The target was an FeS cluster biogenesis domain-containing protein from Bacillaceae.

Target sequence: MNITFTDEAVKRLEKLMCELETSVLQLKYDTDGCGCVVNGVAMLFISEKAESDYLKVDTNYKPIYLPKEAIVYWDDNMTIGYVEKYNCFQLKSSVQMINPRMSLINECQSA

Starting antibody Fv, with heavy (HC) and light (LC) chains each numbered sequentially: VH: QVQLQQSGPRLVRPSQTLSLTCAISGDSIDNVVNYWSWIRQSPSRGLEWLGRTYYKDSWNNDYAVSVKSRITVNPDTSRNQFTLQLNSVTPEDTALYYCARLTFTGSPRGGHYWGQGTLVTVSS VL: QSALTQPASVSGSPGQSITISCTGTSSDIGRYDGVTWYQQHPDKAPKVLLYYVTQRASGVSSRFSGSKSGNTASLTISGLQAEDQADYHCSSATSGRTLVFGGGTKLTVL

The predicted pose of the binder on its target:
């Protein structure tokens, strides 16, 4: 599995991170409680540490952590982008748009 | 391509201030993704990170504990350069000084660039 | 004294594999994934080989690989070549918002 960040995504993430160098990036998915469909909605997280059972995936930027189940559901080559017009991130592959409006959750800021 | 060009005196007397300048070409010093550091190297201490300056909402500095009381790293946006000032130097400050664009994690965003190095001798 | 401990020297023959260790504490290598390895040839500035423990910098051969366990990071060079003879340094972020280096390792290719 290969994940690439666009320059726009990196610039946006670096504005949002509390600690630019020690912040951790995670991809999580939310299954909509259906149970009959593997249709997790991908979400991008800025966190202080990764979930202990997540896999580390190398990138062209910071490594990204994700649940091992996601390897089954997501494509081998993915890109994380940012669309300034809609103020949202995107997750896509060479063959499809996986999440055109991916939410960012910033856990490094106080609730 | 980003290039870092160092300048400054090579001989400094004890108790004086060591001042070095690093001029940047190919990128802007105030780009939020850029961390501008001073690092020195000596046979007795190896590589030693001294401090950095970077822009995020405002100008920020971080300094190594060992030199925190004596060091200042200043940006100069009008000249696209940054400086090292190290006060009250002793012969133990003799080293090869580098400026660098680098992150603590080594991330290659925008590349990793080092100046040519300046050997500074502190002696009377 | 260096904050991170490396062996002073290692040696190997062409074609062999060698490993260089870098040991810190729970407030640097043990806490952060931000371990960087540098190669330095004589009279040159250090060059980044690996960052984030395992990620190769652009143009770096796959013969260079990295790992971390607990407070110790490791650089492995497989298929040693004469041009690999250099000084190798490691660095890590710290909980005090600083960067610390190892003492350096001189690699000799015999």

All structures and binding effects described here came from computation rather than measurement.

## Mutant 1: LC Gln55Arg

LC Gln55Arg was predicted to weaken binding greatly, so the starting sequence remained the working design. In CDR-L2, the glutamine had rested against target Asp58 and hydrogen-bonded to the backbone of target Thr59 and Tyr61. The mutant could not be placed reliably, perhaps because the longer arginine fitted poorly despite the nearby acid.

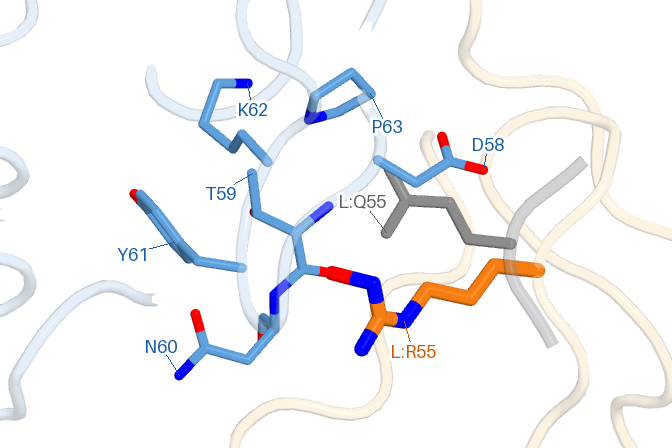
LC Gln55Arg near target Asp58, Thr59 and Tyr61, with the old side chain gray, the new one orange and target residues blue. Throughout, dashed lines are the polar contacts of just the one model drawn; the description keeps to bonds found in a majority of the models.

## Mutant 2: HC Arg52Glu, Arg109Ser

HC Arg52Glu with HC Arg109Ser came out far behind in the prediction, without a dependable binding position. HC Arg52 (CDR-H2) had formed a salt bridge with target Glu21, while HC Arg109 (CDR-H3) lay against target Val10, near the like-charged Lys11. Facing Glu21 with another acid probably hurt, though the mutations were not separated.

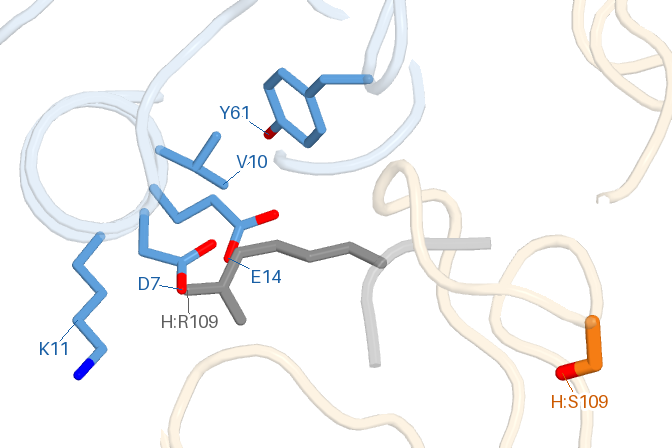
HC Arg109Ser, laid onto the earlier design's pose, near target Val10 and Lys11.

## Mutant 3: HC Tyr35Trp, Arg52Tyr

Predicted binding was much weaker with HC Tyr35Trp and HC Arg52Tyr. HC Tyr35 (CDR-H1) had leaned on target Leu20, and the new contacts were uncertain. A neutral tyrosine at HC 52 could not keep the salt bridge to target Glu21, a plausible cause.

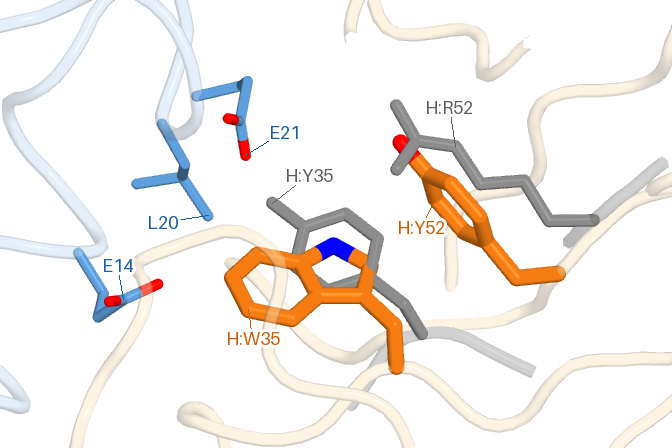
HC Tyr35Trp and Arg52Tyr with target Glu14, Leu20 and Glu21.

## Mutant 4: HC Lys56Ser, LC Thr54Asp

HC Lys56Ser plus LC Thr54Asp was far less likely to bind, by the model, and gave no trustworthy complex. HC Lys56 (CDR-H2) had touched target Leu20 and hydrogen-bonded to the target Met17 backbone, while LC Thr54 (CDR-L2) had hydrogen-bonded to target Asp58. Serine's short reach, an acid beside Asp58, or both may have been responsible.

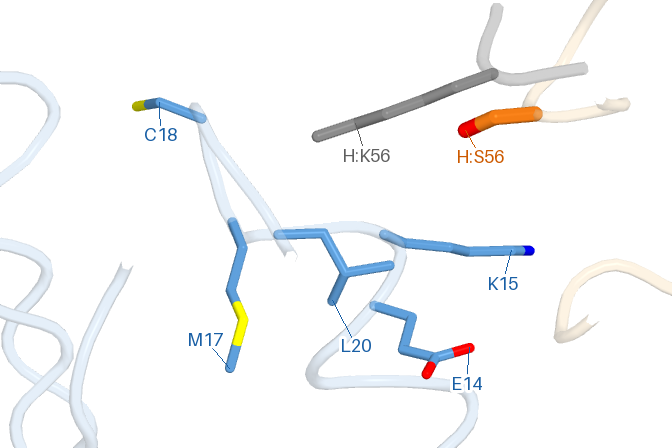
HC Lys56Ser near target Met17 and Leu20.

## Mutant 5: LC Gly34Val

LC Gly34Val came out ahead in the prediction and entered the working design. The CDR-L1 glycine had made no lasting target contact, and valine only grazed target Glu21, while LC Gln55 lost its hydrogen bond to the target Tyr61 backbone. These contacts did not explain the gain; valine may have steadied the loop by restricting its backbone.

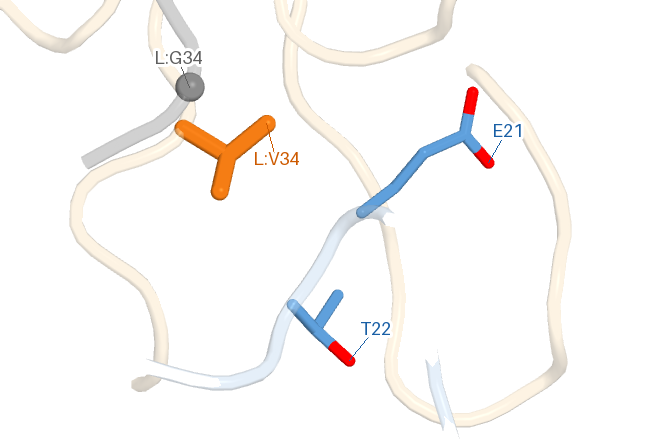
LC Gly34Val near target Glu21 and Thr22.

## Mutant 6: LC Val53Glu, Thr54Asp

Together, LC Val53Glu and LC Thr54Asp were predicted to strengthen binding, and both were kept. In CDR-L2, the valine had only brushed target Lys56, and the threonine had hydrogen-bonded to target Lys56 and Asp58. Both new acids formed salt bridges with that lysine, apparently outweighing repulsion between LC Asp54 and target Asp58. Nearby, LC Gln55 gained a hydrogen bond to target Asp58, and LC Tyr52 lost its bond to target Lys62.

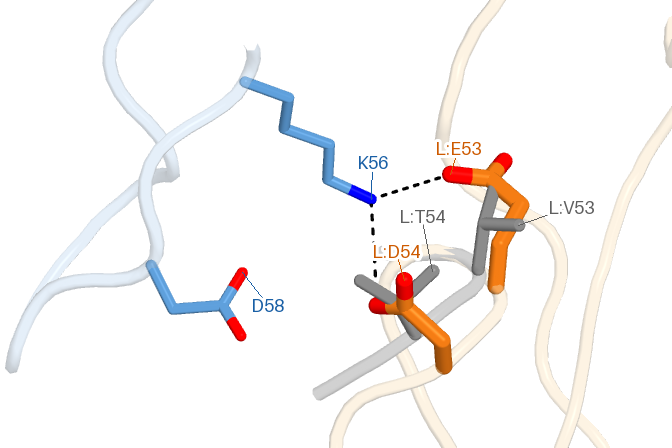
LC Val53Glu and Thr54Asp with target Lys56 and Asp58.

## Mutant 7: LC Tyr32Gly, Glu53Val

LC Tyr32Gly with LC Glu53Val fell far behind the working design in the prediction. The mutations removed a CDR-L1 ring that sat against target Thr22 and a salt bridge to target Lys56. No reliable arrangement emerged, and either loss could have contributed.

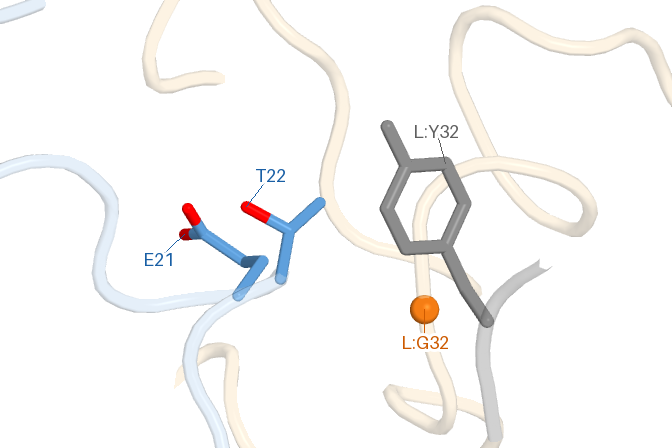
LC Tyr32Gly near target Glu21 and Thr22.

## Mutant 8: HC Phe104Arg, LC Glu53Val

Combining HC Phe104Arg and LC Glu53Val made predicted binding much weaker. The CDR-H3 arginine kept phenylalanine's packing and backbone hydrogen bond with target Glu21 and added salt bridges to target Glu19 and Glu21. LC Tyr52 also regained its bond to target Lys62. The lost bridge from LC Glu53 to target Lys56, or the lost aromatic ring, presumably outweighed these additions.

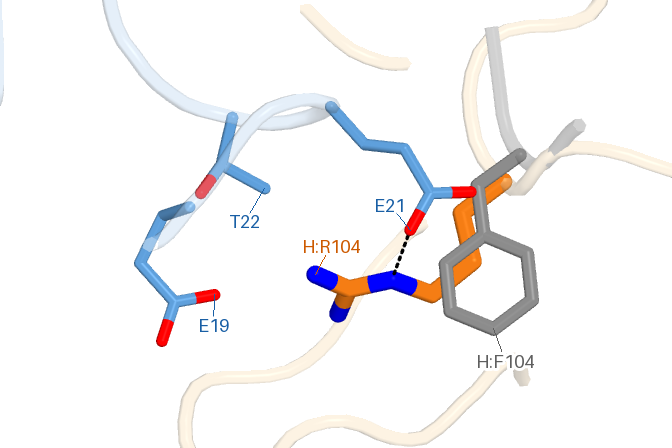
HC Phe104Arg with target Glu19, Glu21 and Thr22.

## Mutant 9: LC Val34Gly, Glu53Val

The reversions LC Val34Gly and LC Glu53Val left the antibody far less likely to bind, by the model. The light touch on target Glu21 and the glutamate's bridge to target Lys56 disappeared. Contacts gained elsewhere, with target Glu14, Tyr61 and Lys62, did not compensate. Only LC Asp54 still differed from the start, so it seemed insufficient alone.

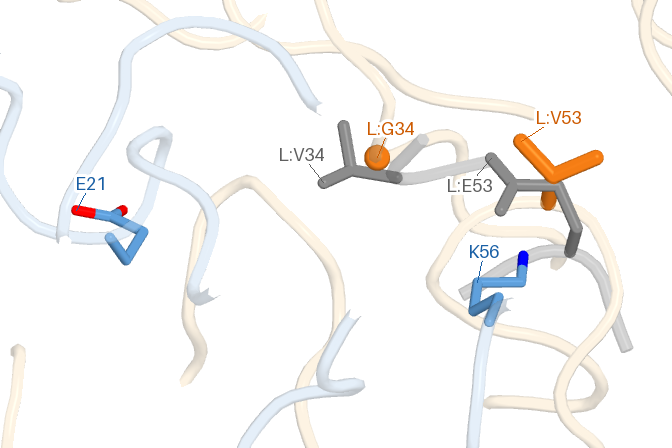
LC Val34Gly and Glu53Val with target Glu21 and Lys56.

## Mutant 10: HC Tyr35Trp, Thr103Asp

With HC Tyr35Trp and HC Thr103Asp, predicted binding was stronger, and both joined the working design. The tyrosine had by now been resting on target Glu21, whereas the larger tryptophan covered Leu20 as well. In CDR-H3, aspartate replaced threonine's faint contact with Glu21 by a like-charge approach, normally unfavorable. LC Gly30 gained a backbone hydrogen bond to target Lys49, and HC Lys56 lost its bond to target Met17. Broader packing may have helped, but neither mutation was tested alone.

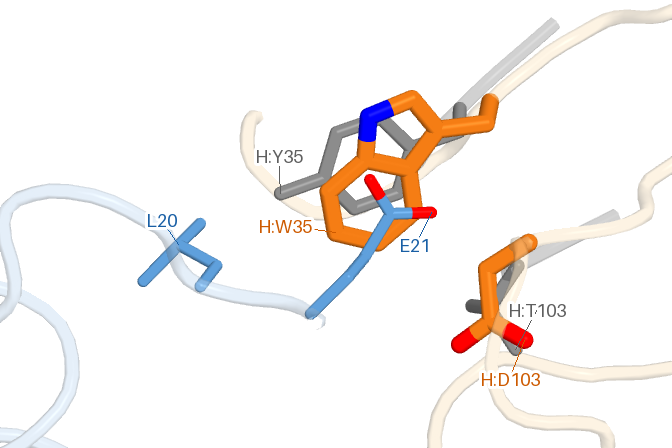
HC Tyr35Trp and Thr103Asp near target Leu20 and Glu21.

## Mutant 11: LC Tyr52Arg

LC Tyr52Arg was predicted to weaken binding sharply and left the complex poorly defined. This CDR-L2 tyrosine had lain against target Lys62 and Pro63 and made a backbone hydrogen bond with target Lys56. A flat ring probably suited that surface better than a positive charge among lysines.

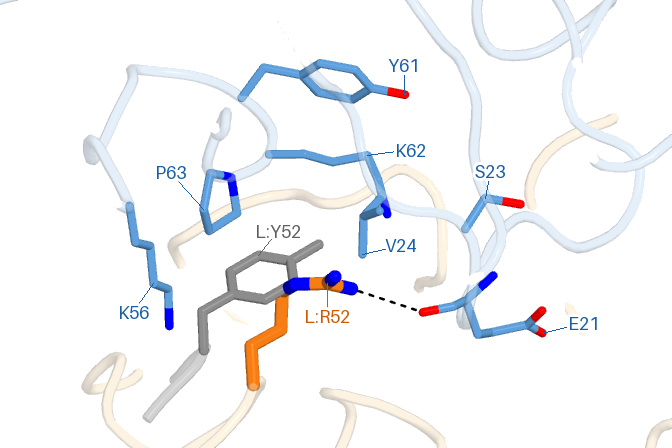
LC Tyr52Arg near target Lys56, Lys62 and Pro63.

## Mutant 12: HC Trp35Tyr, Leu102Ile

HC Trp35Tyr with HC Leu102Ile came out about level in the prediction and was not kept. Tyrosine held the contact with target Glu21 but gave up Leu20, and neither residue at HC 102 (CDR-H3) engaged the target steadily. Unless isoleucine compensated, tryptophan's extra packing counted for little.

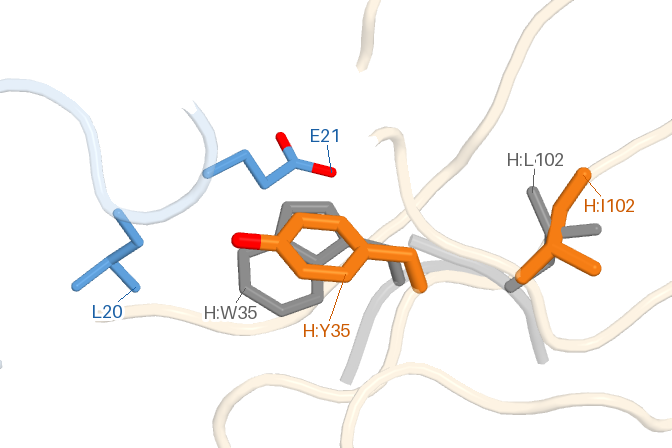
HC Trp35Tyr and Leu102Ile with target Leu20 and Glu21.

## Mutant 13: HC Thr105Tyr, LC Tyr52Gln

By the model, HC Thr105Tyr with LC Tyr52Gln was much less likely to bind, and its placement was uncertain. HC Thr105 (CDR-H3) had sat against target Glu21, where tyrosine may have been too bulky. Losing the LC ring on target Lys62 and Pro63 could also have explained the result, as in mutant 11.

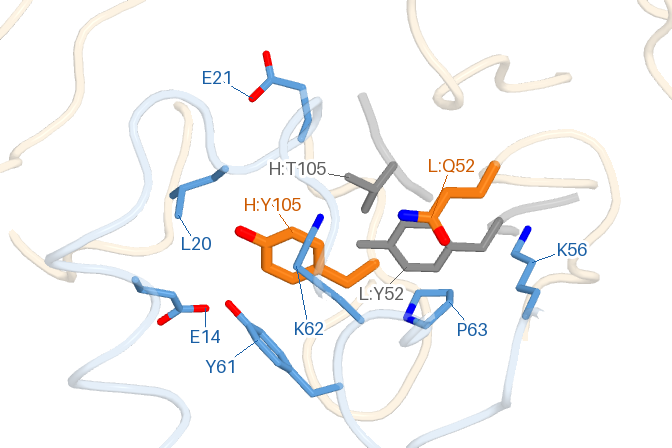
HC Thr105Tyr and LC Tyr52Gln with target Glu21, Lys62 and Pro63.

## Mutant 14: HC Asn34Asp, Trp35Tyr

Predicted binding became far weaker with HC Asn34Asp and HC Trp35Tyr. Neither residue at HC 34 (CDR-H1) made steady target contact, and the tyrosine kept only target Leu20. Target Glu21 also lost its backbone hydrogen bond with HC Phe104 and its packing with HC Thr105, while HC contacts appeared at target Glu14, Met17 and Tyr61. Since mutant 12 had tolerated the tyrosine, the new acid was the likelier cause, perhaps by shifting the loops along this acidic surface.

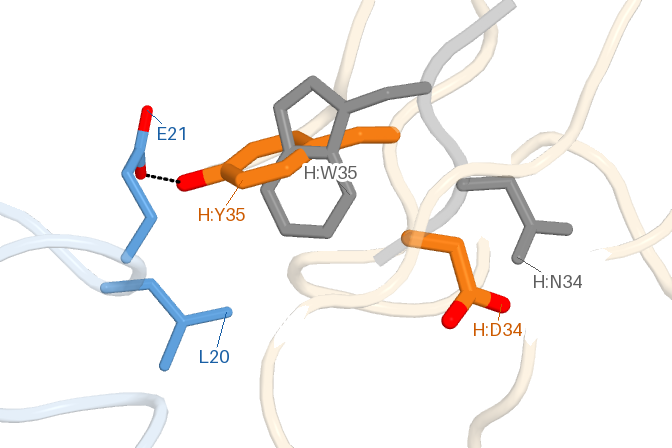
HC Asn34Asp and Trp35Tyr near target Leu20 and Glu21.

## Mutant 15: HC Arg52Ala, LC Glu53Asp

HC Arg52Ala plus LC Glu53Asp finished far behind in the prediction, with no convincing complex. Alanine removed the salt bridge to target Glu21, and the shorter aspartate may have reached target Lys56 less easily. Their shares could not be separated.

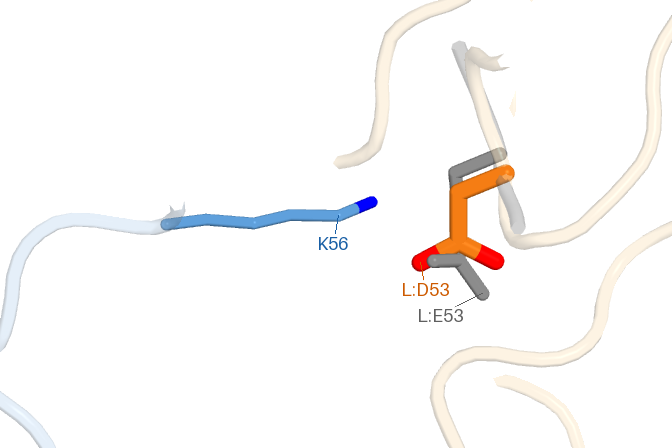
LC Glu53Asp, laid onto the earlier design's pose, near target Lys56.

## Final design

Mutant 10 was the best overall, with predicted binding far stronger than at the start. It carried HC Tyr35Trp and Thr103Asp, and LC Gly34Val, Val53Glu and Thr54Asp.

Final sequence: VH: QVQLQQSGPRLVRPSQTLSLTCAISGDSIDNVVNWWSWIRQSPSRGLEWLGRTYYKDSWNNDYAVSVKSRITVNPDTSRNQFTLQLNSVTPEDTALYYCARLDFTGSPRGGHYWGQGTLVTVSS VL: QSALTQPASVSGSPGQSITISCTGTSSDIGRYDVVTWYQQHPDKAPKVLLYYEDQRASGVSSRFSGSKSGNTASLTISGLQAEDQADYHCSSATSGRTLVFGGGTKLTVL

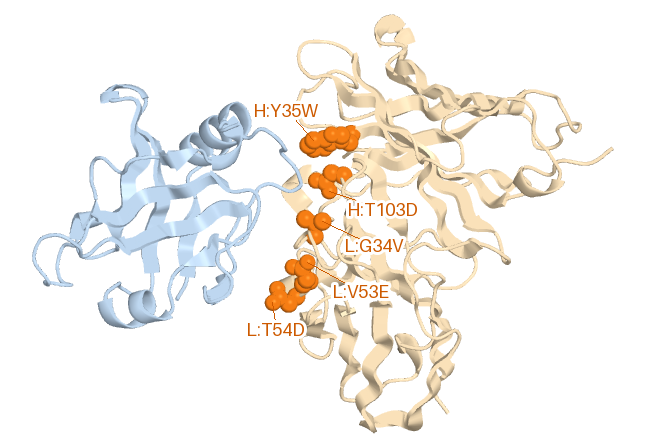
The whole final complex, with the target pale blue, the binder pale orange and side chains that differ from the start as orange spheres.

The predictions favored matching charges at two target patches. At the acidic loop, HC Arg52 paired with target Glu21 and the untested LC Arg97 with target Glu19. At target Lys56, the favored partners were the acids LC Glu53 and Asp54.

Around these pairs, the predictions favored aromatic packing: LC Tyr52 on target Lys62 and Pro63, LC Tyr32 on target Thr22, and HC Phe104 plus tryptophan or tyrosine at HC 35 on target Glu21. They also preferred valine over glycine at LC 34, and glutamine at LC 55 beside target Asp58.

The clearest change to avoid was arginine at LC 52 or LC 55. On the less direct evidence of paired mutations, the predictions also disfavored replacing HC Arg52 or LC Glu53, or adding an acid at HC 34.